A minibinder against a bacterial thioesterase domain-containing protein

The binder covers a stretch of beta sheet and its adjoining loops on the target, a bacterial thioesterase domain-containing protein. It is a mixed surface, where valine, leucine and phenylalanine side chains lie among asparagines, glutamines and charged residues, most of them basic.

The target sequence is: MSPLDMLKKINAMAEFNNWCGIEVTVAEPGFVEIQMPWRPEVGQYSGFLHAGLIGTLIDTACGFAAGTVAGPNLLAANFSVNCLRPAVGQKFIARARVVKPGKAQVFTSCDLFAVDAEGEKLVANGQTLLTVVQAA

The 79-residue minibinder starts as: GRGFTFIFTGIDPDATVLSQNVFYDVDDGKWYAMVNLLYPDDDDLRVRTYLAEADEDSDPDGDTITFTLKDEEVDDDDR

The predicted pose of the binder on its target:
Amino acid sequence: MSPLDMLKKINAMAEFNNWCGIEVTVAEPGFVEIQMPWRPEVGQYSGFLHAGLIGTLIDTACGFAAGTVAGPNLLAANFSVNCLRPAVGQKFIARARVVKPGKAQVFTSCDLFAVDAEGEKLVANGQTLLTVVQAA
Amino acid sequence: GRGFTFIFTGIDPDATVLSQNVFYDVDDGKWYAMVNLLYPDDDDLRVRTYLAEADEDSDPDGDTITFTLKDEEVDDDDR
């Protein structure tokens, strides 16, 4: 089973990810791309992507990227978000990479893009620290 | 707990610092910083993300940890 097929299955197990419409489109060791379509239900009151969903996309993409090198037993310890532009588009693409792998910790970075008829534009970036935990 | 002083040098004076995320990596026992710099020359925003290991002359047992950002550092590294 390819890393992409595995992450697609893992993603499908999360009801929140399904509600968001999150799809995994690229999965390589240390790199993952996800996308999510725009819908009014993910918007804030001015019609921009809700900052909570920005955080969701960054956290999810980073966690998946870390998983490709550190396995499935990861929890986010913290994440940070820099909101750079109003997130307006027909869909959103998060590209996350492992910046520093480790046995106990994995450090990741993510860029979030909004896509419209003019193309992609960077709307946010962020970083997630993940810790390796024991399986329950 | 003791407080630490984190010092950043080599930041491009033309950039705006968006964030400085300092962390201790328990896997190798070293301090790191991820620094996000914004370069708004026009409507085309650019963000550069740097990973810096604490400088060698930092005192790992002391209170001051120094990070030097270098031009053209990439944060895509398999270290």
């Amino acid at each position: 089973m390819s890393p992409l097929d595995m992450l697609k299955k893992i993603n499908a197990m999360a009801e929140f990810n399904n509600w968001c419409g999150i799809e995994v489109t690229v999965a390589e060791p240390g790199f993952v791309e996800i996308q999510m379509p725009w819908r009014p239900e993910v918007g804030q009151y001015s019609g921009f992507l809700h900052a909570g969903l920005i955080g969701t996309l960054i956290d999810t993409a980073c966690g998946f990227a870390a998983g490709t090198v550190a396995g499935p037993n990861l929890l986010a310890a913290n994440f940070s978000v820099n909101c750079l532009r109003p997130a307006v588009g027909q869909k959103f693409i998060a590209r996350a990479r492992v910046v520093k792998p480790g046995k106990a910790q994995v450090f990741t970075s993510c860029d979030l893009f909004a896509v419209d008829a003019e193309g992609e534009k960077l709307v946010a970036n962020g970083q997630t620290l993940l810790t390796v935990v024991q399986a329950a | 707990g003791r407080g630490f002083t984190f010092i950043f040098t080599g930041i491009d004076p033309d950039a705006t610092v968006l964030s400085q995320n300092v962390f201790y990596d328990v896997d190798d026992g070293k301090w790191y910083a991820m620094v996000n710099l914004l370069y708004p020359d026009d409507d085309d925003l650019r963000v550069r993300t740097y990973l810096a290991e604490a400088d060698e002359d930092s005192d790992p047992d002391g209170d001051t940890i120094t990070f030097t950002l270098k031009d053209e550092e990439v944060d895509d590294d398999d270290r």

All structures and outcomes here are computed predictions, untested by experiment. Each design makes one swap in the binder and is compared with the current lead, meaning the best design so far, initially the starting sequence.

1. With L18V, predicted binding is about level with the current lead. Binder Leu18, on strand 2, rests against target Asn82 and Leu84, and the shorter valine reaches both. Elsewhere, binder Asp75 picks up a contact with target Arg97. Leucine's extra carbon seems to add little, and the lead stays as it is.

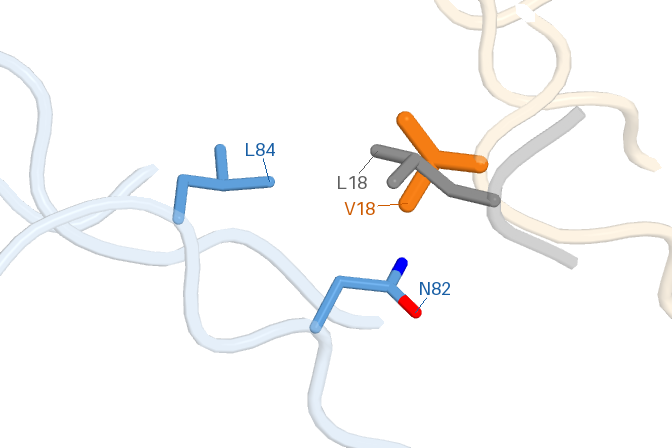
L18V beside target Asn82 and Leu84, with the old side chain in gray, the new one in orange and target residues in blue. In every panel, a dashed line is a polar contact in that particular model; some don't hold up in repeat predictions, and the text doesn't count them.

2. Our model estimates that T49I does little to binding. Binder Thr49, on strand 4, only grazes the target, whereas isoleucine settles against target Asn125, Gly126 and Gln127. The binder also shifts: its Asp44 gains a salt bridge to target Arg85, while its Ser19 loses a hydrogen bond to target Asn82, among other changes. Gains and losses may cancel, and threonine stays.

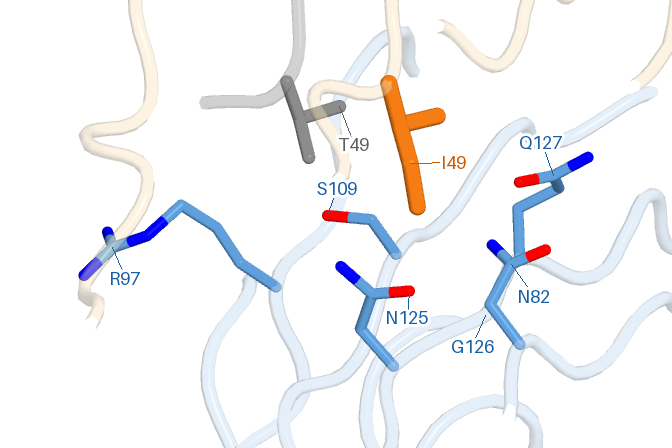
T49I with nearby target residues, including Ser109, Asn125, Gly126 and Gln127.

3. According to the structural model, L45M leaves binding essentially unaffected. Binder Leu45 sits in a loop against target Leu84 and Arg85, and methionine, also nonpolar but more flexible, keeps both partners. Hydrogen bonds from binder Asn36 to target Asn125 and from binder Asp43 to target Arg85 drop out at no evident cost. The swap is not kept.

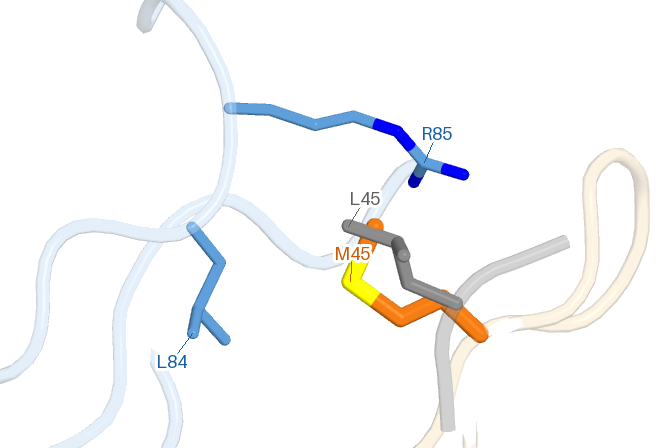
L45M next to target Leu84 and Arg85.

4. Y24N is predicted to make no real difference to binding. Binder Tyr24, on strand 2, just brushes target Gln105, and asparagine finds no lasting partner. A few contacts change elsewhere, but the ring itself appears to contribute little to the interface. The lead retains tyrosine.

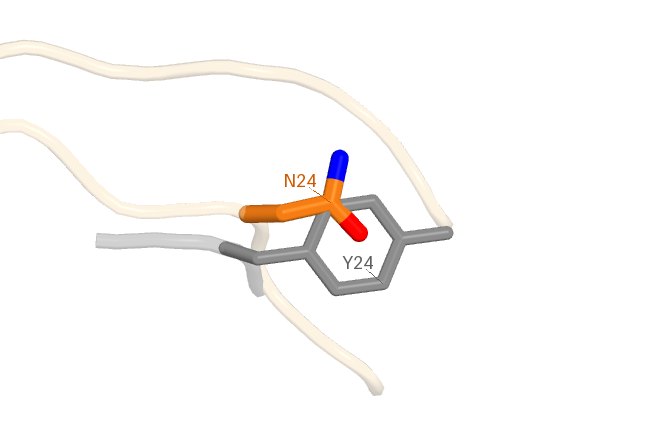
Y24N on the binder, with no target residue near enough to draw.

5. Putting L51E into the current lead loosens its predicted grip on the target. Binder Leu51, on strand 4, lies against target Val99 and Lys100; with glutamate, the model cannot place the binder reliably. An acid beside a lysine may look attractive, but much of a lysine side chain is hydrocarbon, and stripping water from a carboxylate beside a valine is likely costly. Leucine stays.

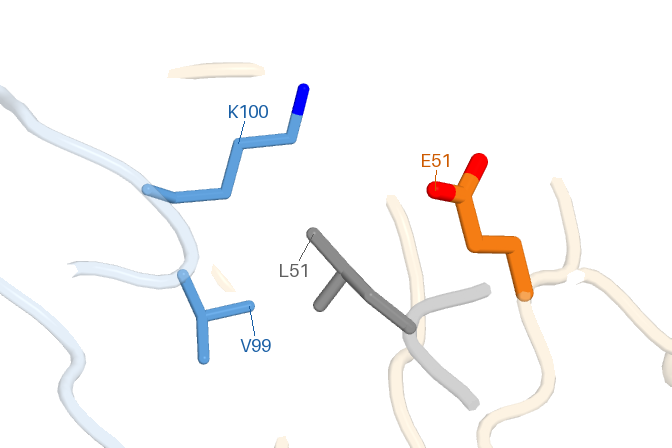
L51E with target Val99 and Lys100.

6. For D27T, computed binding deteriorates relative to the current lead. Binder Asp27, in a loop, nestles against target Gly102, Lys103 and Ala104 and hydrogen bonds to the target backbone at Lys103, Ala104 and Gln105. A carboxylate is well suited to gathering backbone NH groups, which threonine's single hydroxyl probably cannot match. The variant's placement is uncertain, and it is dropped.

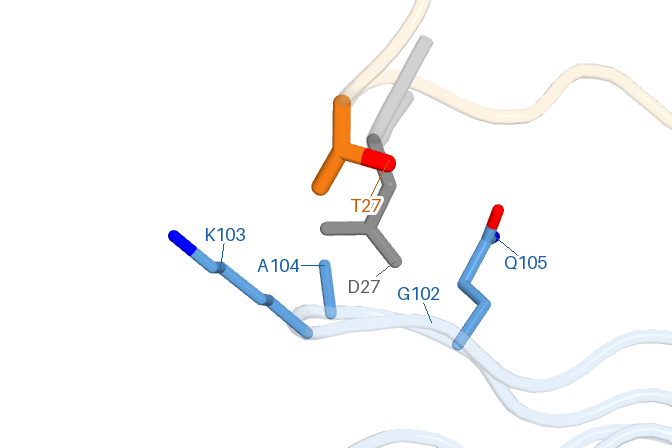
D27T beside target Gly102, Lys103, Ala104 and Gln105.

7. D27L is a predicted step back from the current lead. Leucine has roughly the branched shape of aspartate, but its side chain cannot hydrogen bond to the target backbone, and again no dependable arrangement emerges. Taken with threonine, this suggests that the target loop needs the carboxylate's chemistry, so binder Asp27 remains.

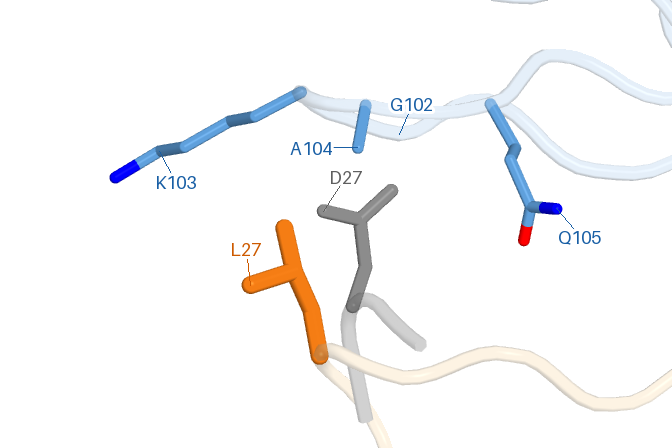
D27L laid onto the earlier design's pose, with target Gly102 through Gln105.

8. Our model estimates that D75L leaves binding much as it is. Binder Asp75, on strand 6, hardly reaches target Arg97 and Val99. Leucine leans on Val99 and makes a backbone hydrogen bond with Arg97, while target Arg85 trades its hydrogen bond with binder Asp43 for a salt bridge with binder Asp44. The added contacts bring no clear advantage, and the lead is unchanged.

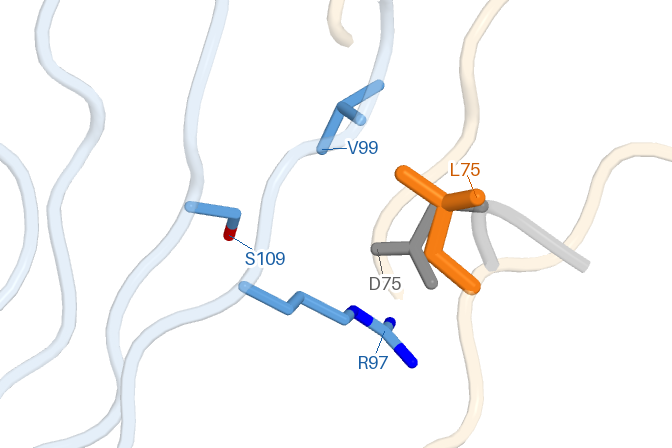
D75L near target Arg97, Val99 and Ser109.

9. In the structural model, F23L has no appreciable effect on binding. Binder Phe23, on strand 2, meets target Phe107, and so does leucine. Binder Leu51 now also touches that ring, and binder Val74 reaches target Val99. Nonpolar contact seems sufficient here without an aromatic pair, though the lead keeps phenylalanine.

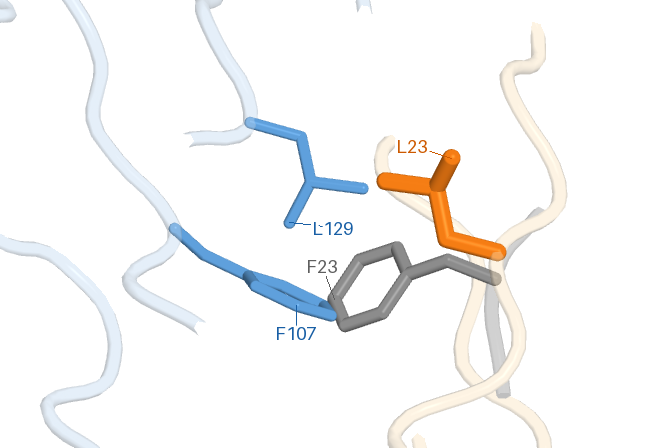
F23L with target Phe107 and Leu129.

10. N36L is expected to impair binding. Binder Asn36, on strand 3, hydrogen bonds to target Asn125 and Gln127, and the leucine variant has no well-defined position on the target. Leucine is similar in size but lacks the amide, so it probably leaves those polar residues without a partner. Asparagine is retained.

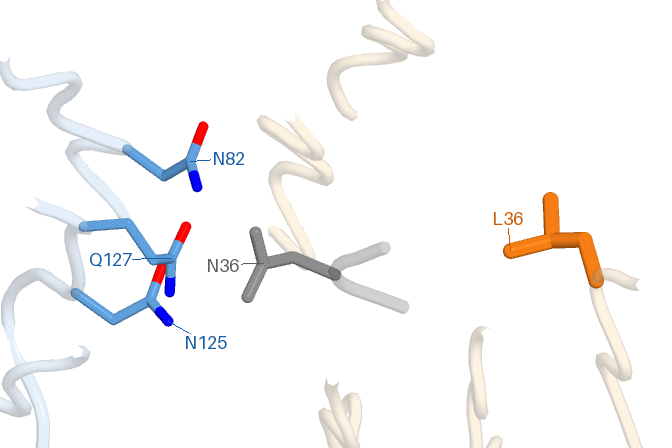
N36L laid onto the earlier design's pose, with target Asn82, Asn125 and Gln127.

11. Grafting D75V onto the current lead improves its predicted grip. Where binder Asp75 makes only glancing contact, valine sits against target Val99. Binder Phe23 gains target Leu129, target Arg85 switches partners as it does with D75L, and binder Asp78 comes close to the like charge of target Asp111. Since leucine also reaches Val99 without benefit, valine's compact shape and preference for strands may be what counts. This design becomes the current lead.

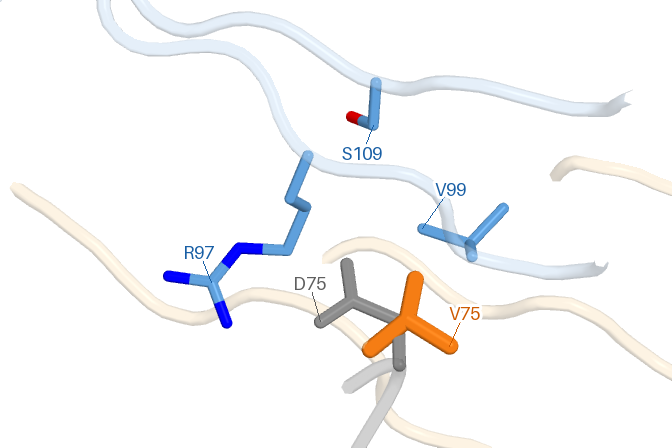
D75V near target Arg97, Val99 and Ser109.

12. With D78A, computed binding improves relative to the current lead. Binder Asp78, on strand 6, touches target Phe113 but holds its negative charge near target Asp111. Alanine removes that pairing and rests on target Leu122 instead. Relief of repulsion is the likely explanation, and the gain comes despite losing the salt bridge from binder Asp44 to target Arg85. The lead now carries D75V and D78A.

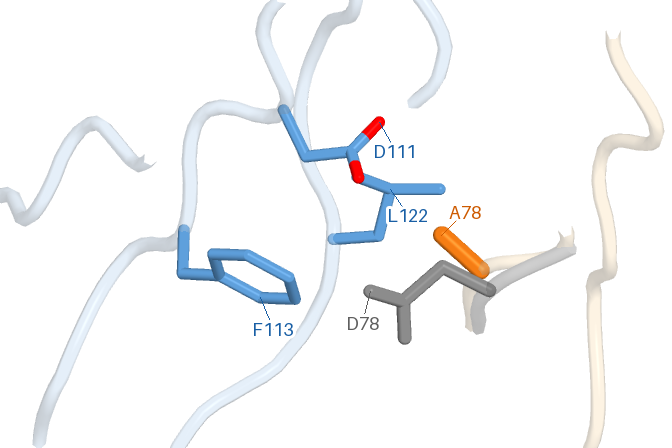
D78A among target Asp111, Phe113 and Leu122.

13. N36S comes out as a predicted regression from the current lead. Like binder Asn36, serine hydrogen bonds to target Asn125 and Gln127, so the contacts alone do not explain the loss. The shorter side chain may make those bonds with poorer geometry. The swap is set aside.

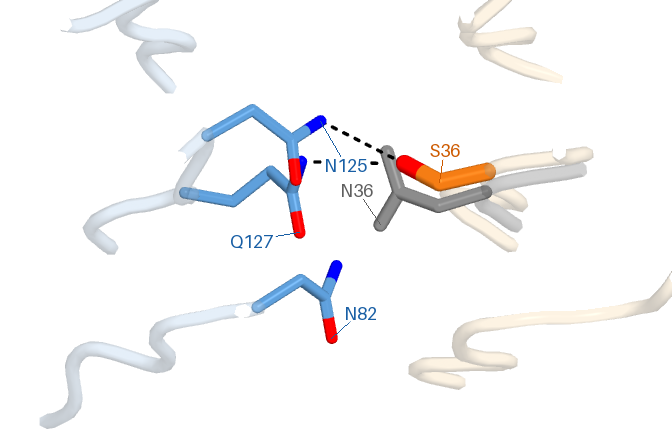
N36S with target Asn82, Asn125 and Gln127.

14. Our model estimates that N36Y greatly diminishes binding. With tyrosine replacing the amide that bonds to target Asn125 and Gln127, the binder can no longer be positioned with confidence. The ring is probably too bulky for the site. Alongside leucine and serine, this suggests that both the size and the polarity of binder Asn36 matter, and it stays.

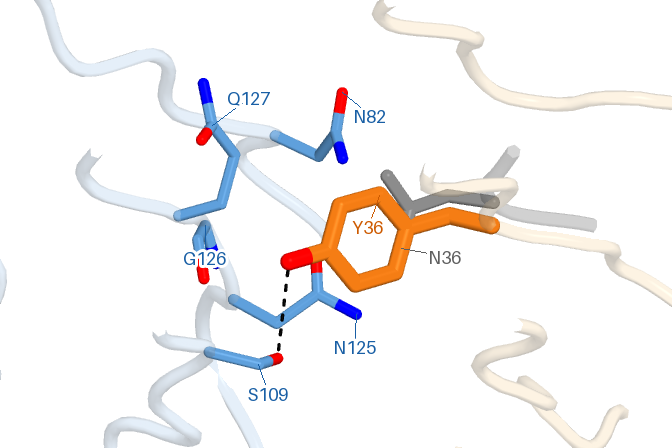
N36Y with surrounding target residues, including Asn82, Asn125 and Gln127.

15. According to the structural model, Y32V increases binding to the target. In the current lead, binder Tyr32 on strand 3 lies against target Lys100 and Phe107, and valine keeps only Phe107. Binder Tyr24 gains a backbone hydrogen bond to target Gln105, and binder Ala78 now touches target Asp111. A smaller, strand-favoring residue may let the surfaces settle together more easily. Y32V joins D75V and D78A in the lead.

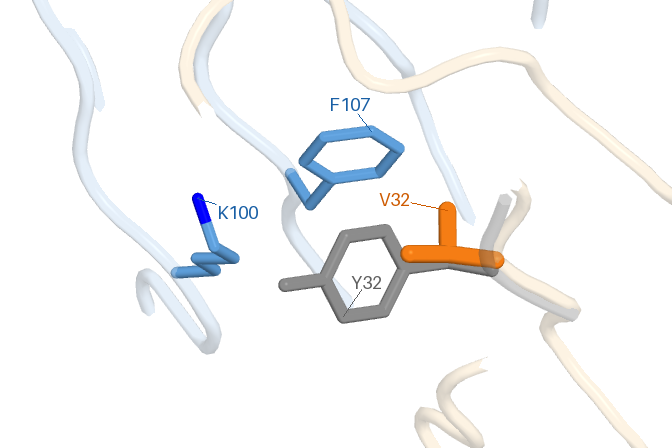
Y32V beside target Lys100 and Phe107.

16. V75L is predicted to weaken binding. Both side chains touch target Val99, but with leucine, binder Ala78 loses target Asp111, and binder Leu45 gives up target Leu84 while gaining a backbone hydrogen bond to target Arg85. The longer side chain may seat the binder slightly differently. This agrees with the earlier swaps at this position, and binder Val75 stays.

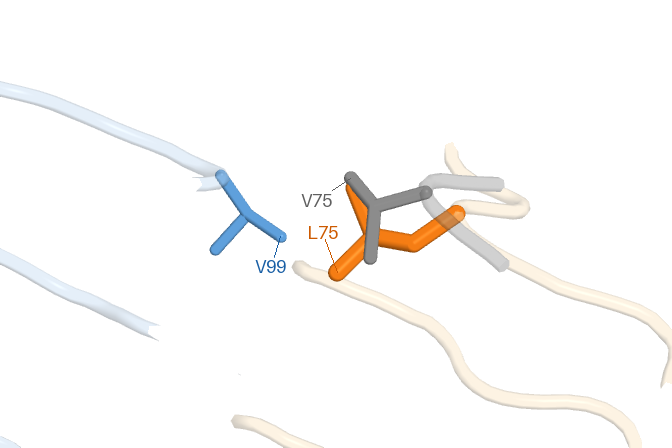
V75L next to target Val99.

17. Introducing D25L into the current lead sharply loosens its modelled grip. Binder Asp25, on strand 2, forms a salt bridge with target Lys100, whereas leucine lies against target Gln105 and Phe107. Binder Phe23 and Asp27 gain contacts, but binder Leu18 and Ser19 lose target Asn82, and binder Tyr24 loses its bond to target Gln105. The salt bridge may help align the whole strand, which extra packing apparently cannot replace. Aspartate is kept.

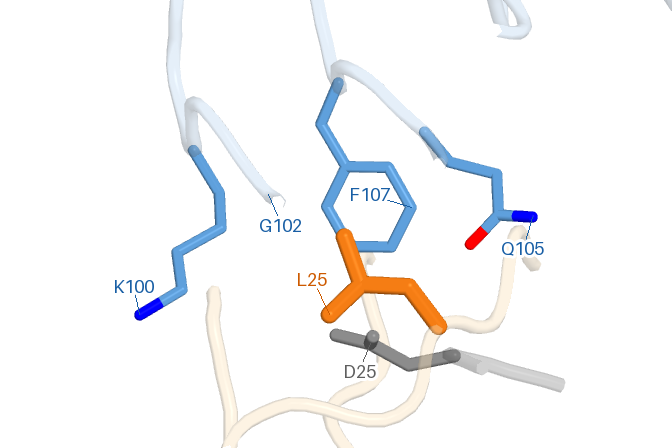
D25L with target Lys100, Gly102, Gln105 and Phe107.

18. For L45D, predicted binding holds about steady. Binder Leu45 rests on target Leu84 and Arg85, and aspartate exchanges that packing for a salt bridge with the arginine. The two interactions seem to be worth about the same, and with methionine also tolerated, this loop position looks permissive. The lead keeps leucine.

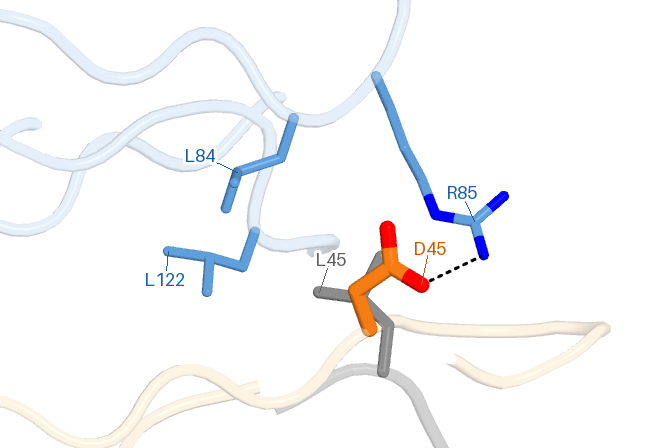
L45D near target Leu84, Arg85 and Leu122.

19. D42Y is computed to bind about as well as the current lead. Binder Asp42, in a loop, only skims target Arg85, and tyrosine makes no persistent contact. The position probably lies too far out for either side chain to matter, and the swap is not carried forward.

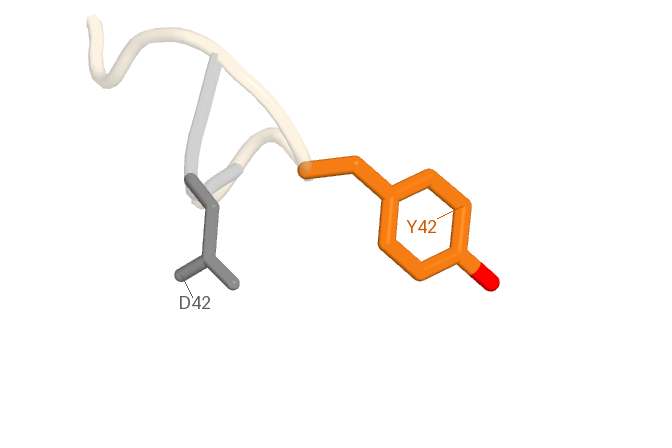
D42Y on the binder, with no target residue near enough to draw.

The best design overall carries Y32V, D75V and D78A. It ranks far above the start in predicted binding, and its interface is modelled with confidence.

Its sequence is: GRGFTFIFTGIDPDATVLSQNVFYDVDDGKWVAMVNLLYPDDDDLRVRTYLAEADEDSDPDGDTITFTLKDEEVVDDAR

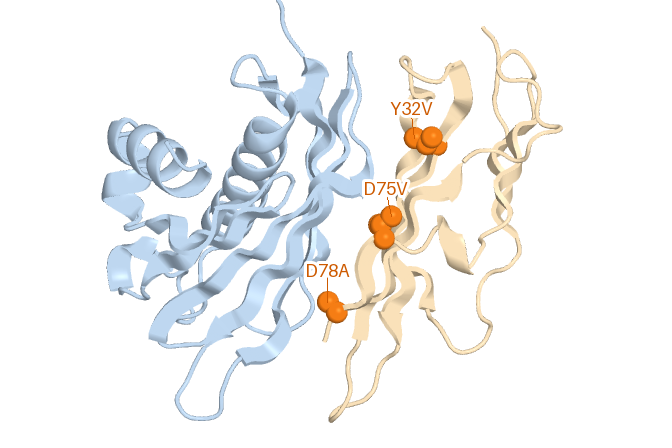
The final complex, with the target in pale blue, the binder in pale orange and the side chains from Y32V, D75V and D78A as orange spheres.

On this target, the predictions favor precisely placed polar groups with compact nonpolar residues around them. The binder's polar anchors are Asp25, paired with target Lys100; Asp27, bonded to the target backbone from Lys103 to Gln105; and Asn36, whose amide meets target Asn125 and Gln127. Target Val99 is well served by leucine at binder position 51 and valine at 75, and target Phe107 by valine at binder position 32 with either phenylalanine or leucine at 23. Near target Asp111, a small neutral residue at binder position 78 is preferred to an acid. Binder Asp76 also ends up near that charge, but no swap tests it.

Binder positions 18, 24, 42, 45 and 49 tolerate the swaps tried without predicted gain. The predictions argue against replacing the polar anchors, even where packing is added or hydrogen bonds survive. They also disfavor acids at binder positions 51, 75 and 78, and the bulkier tyrosine at 32 or leucine at 75, where valine ranks higher.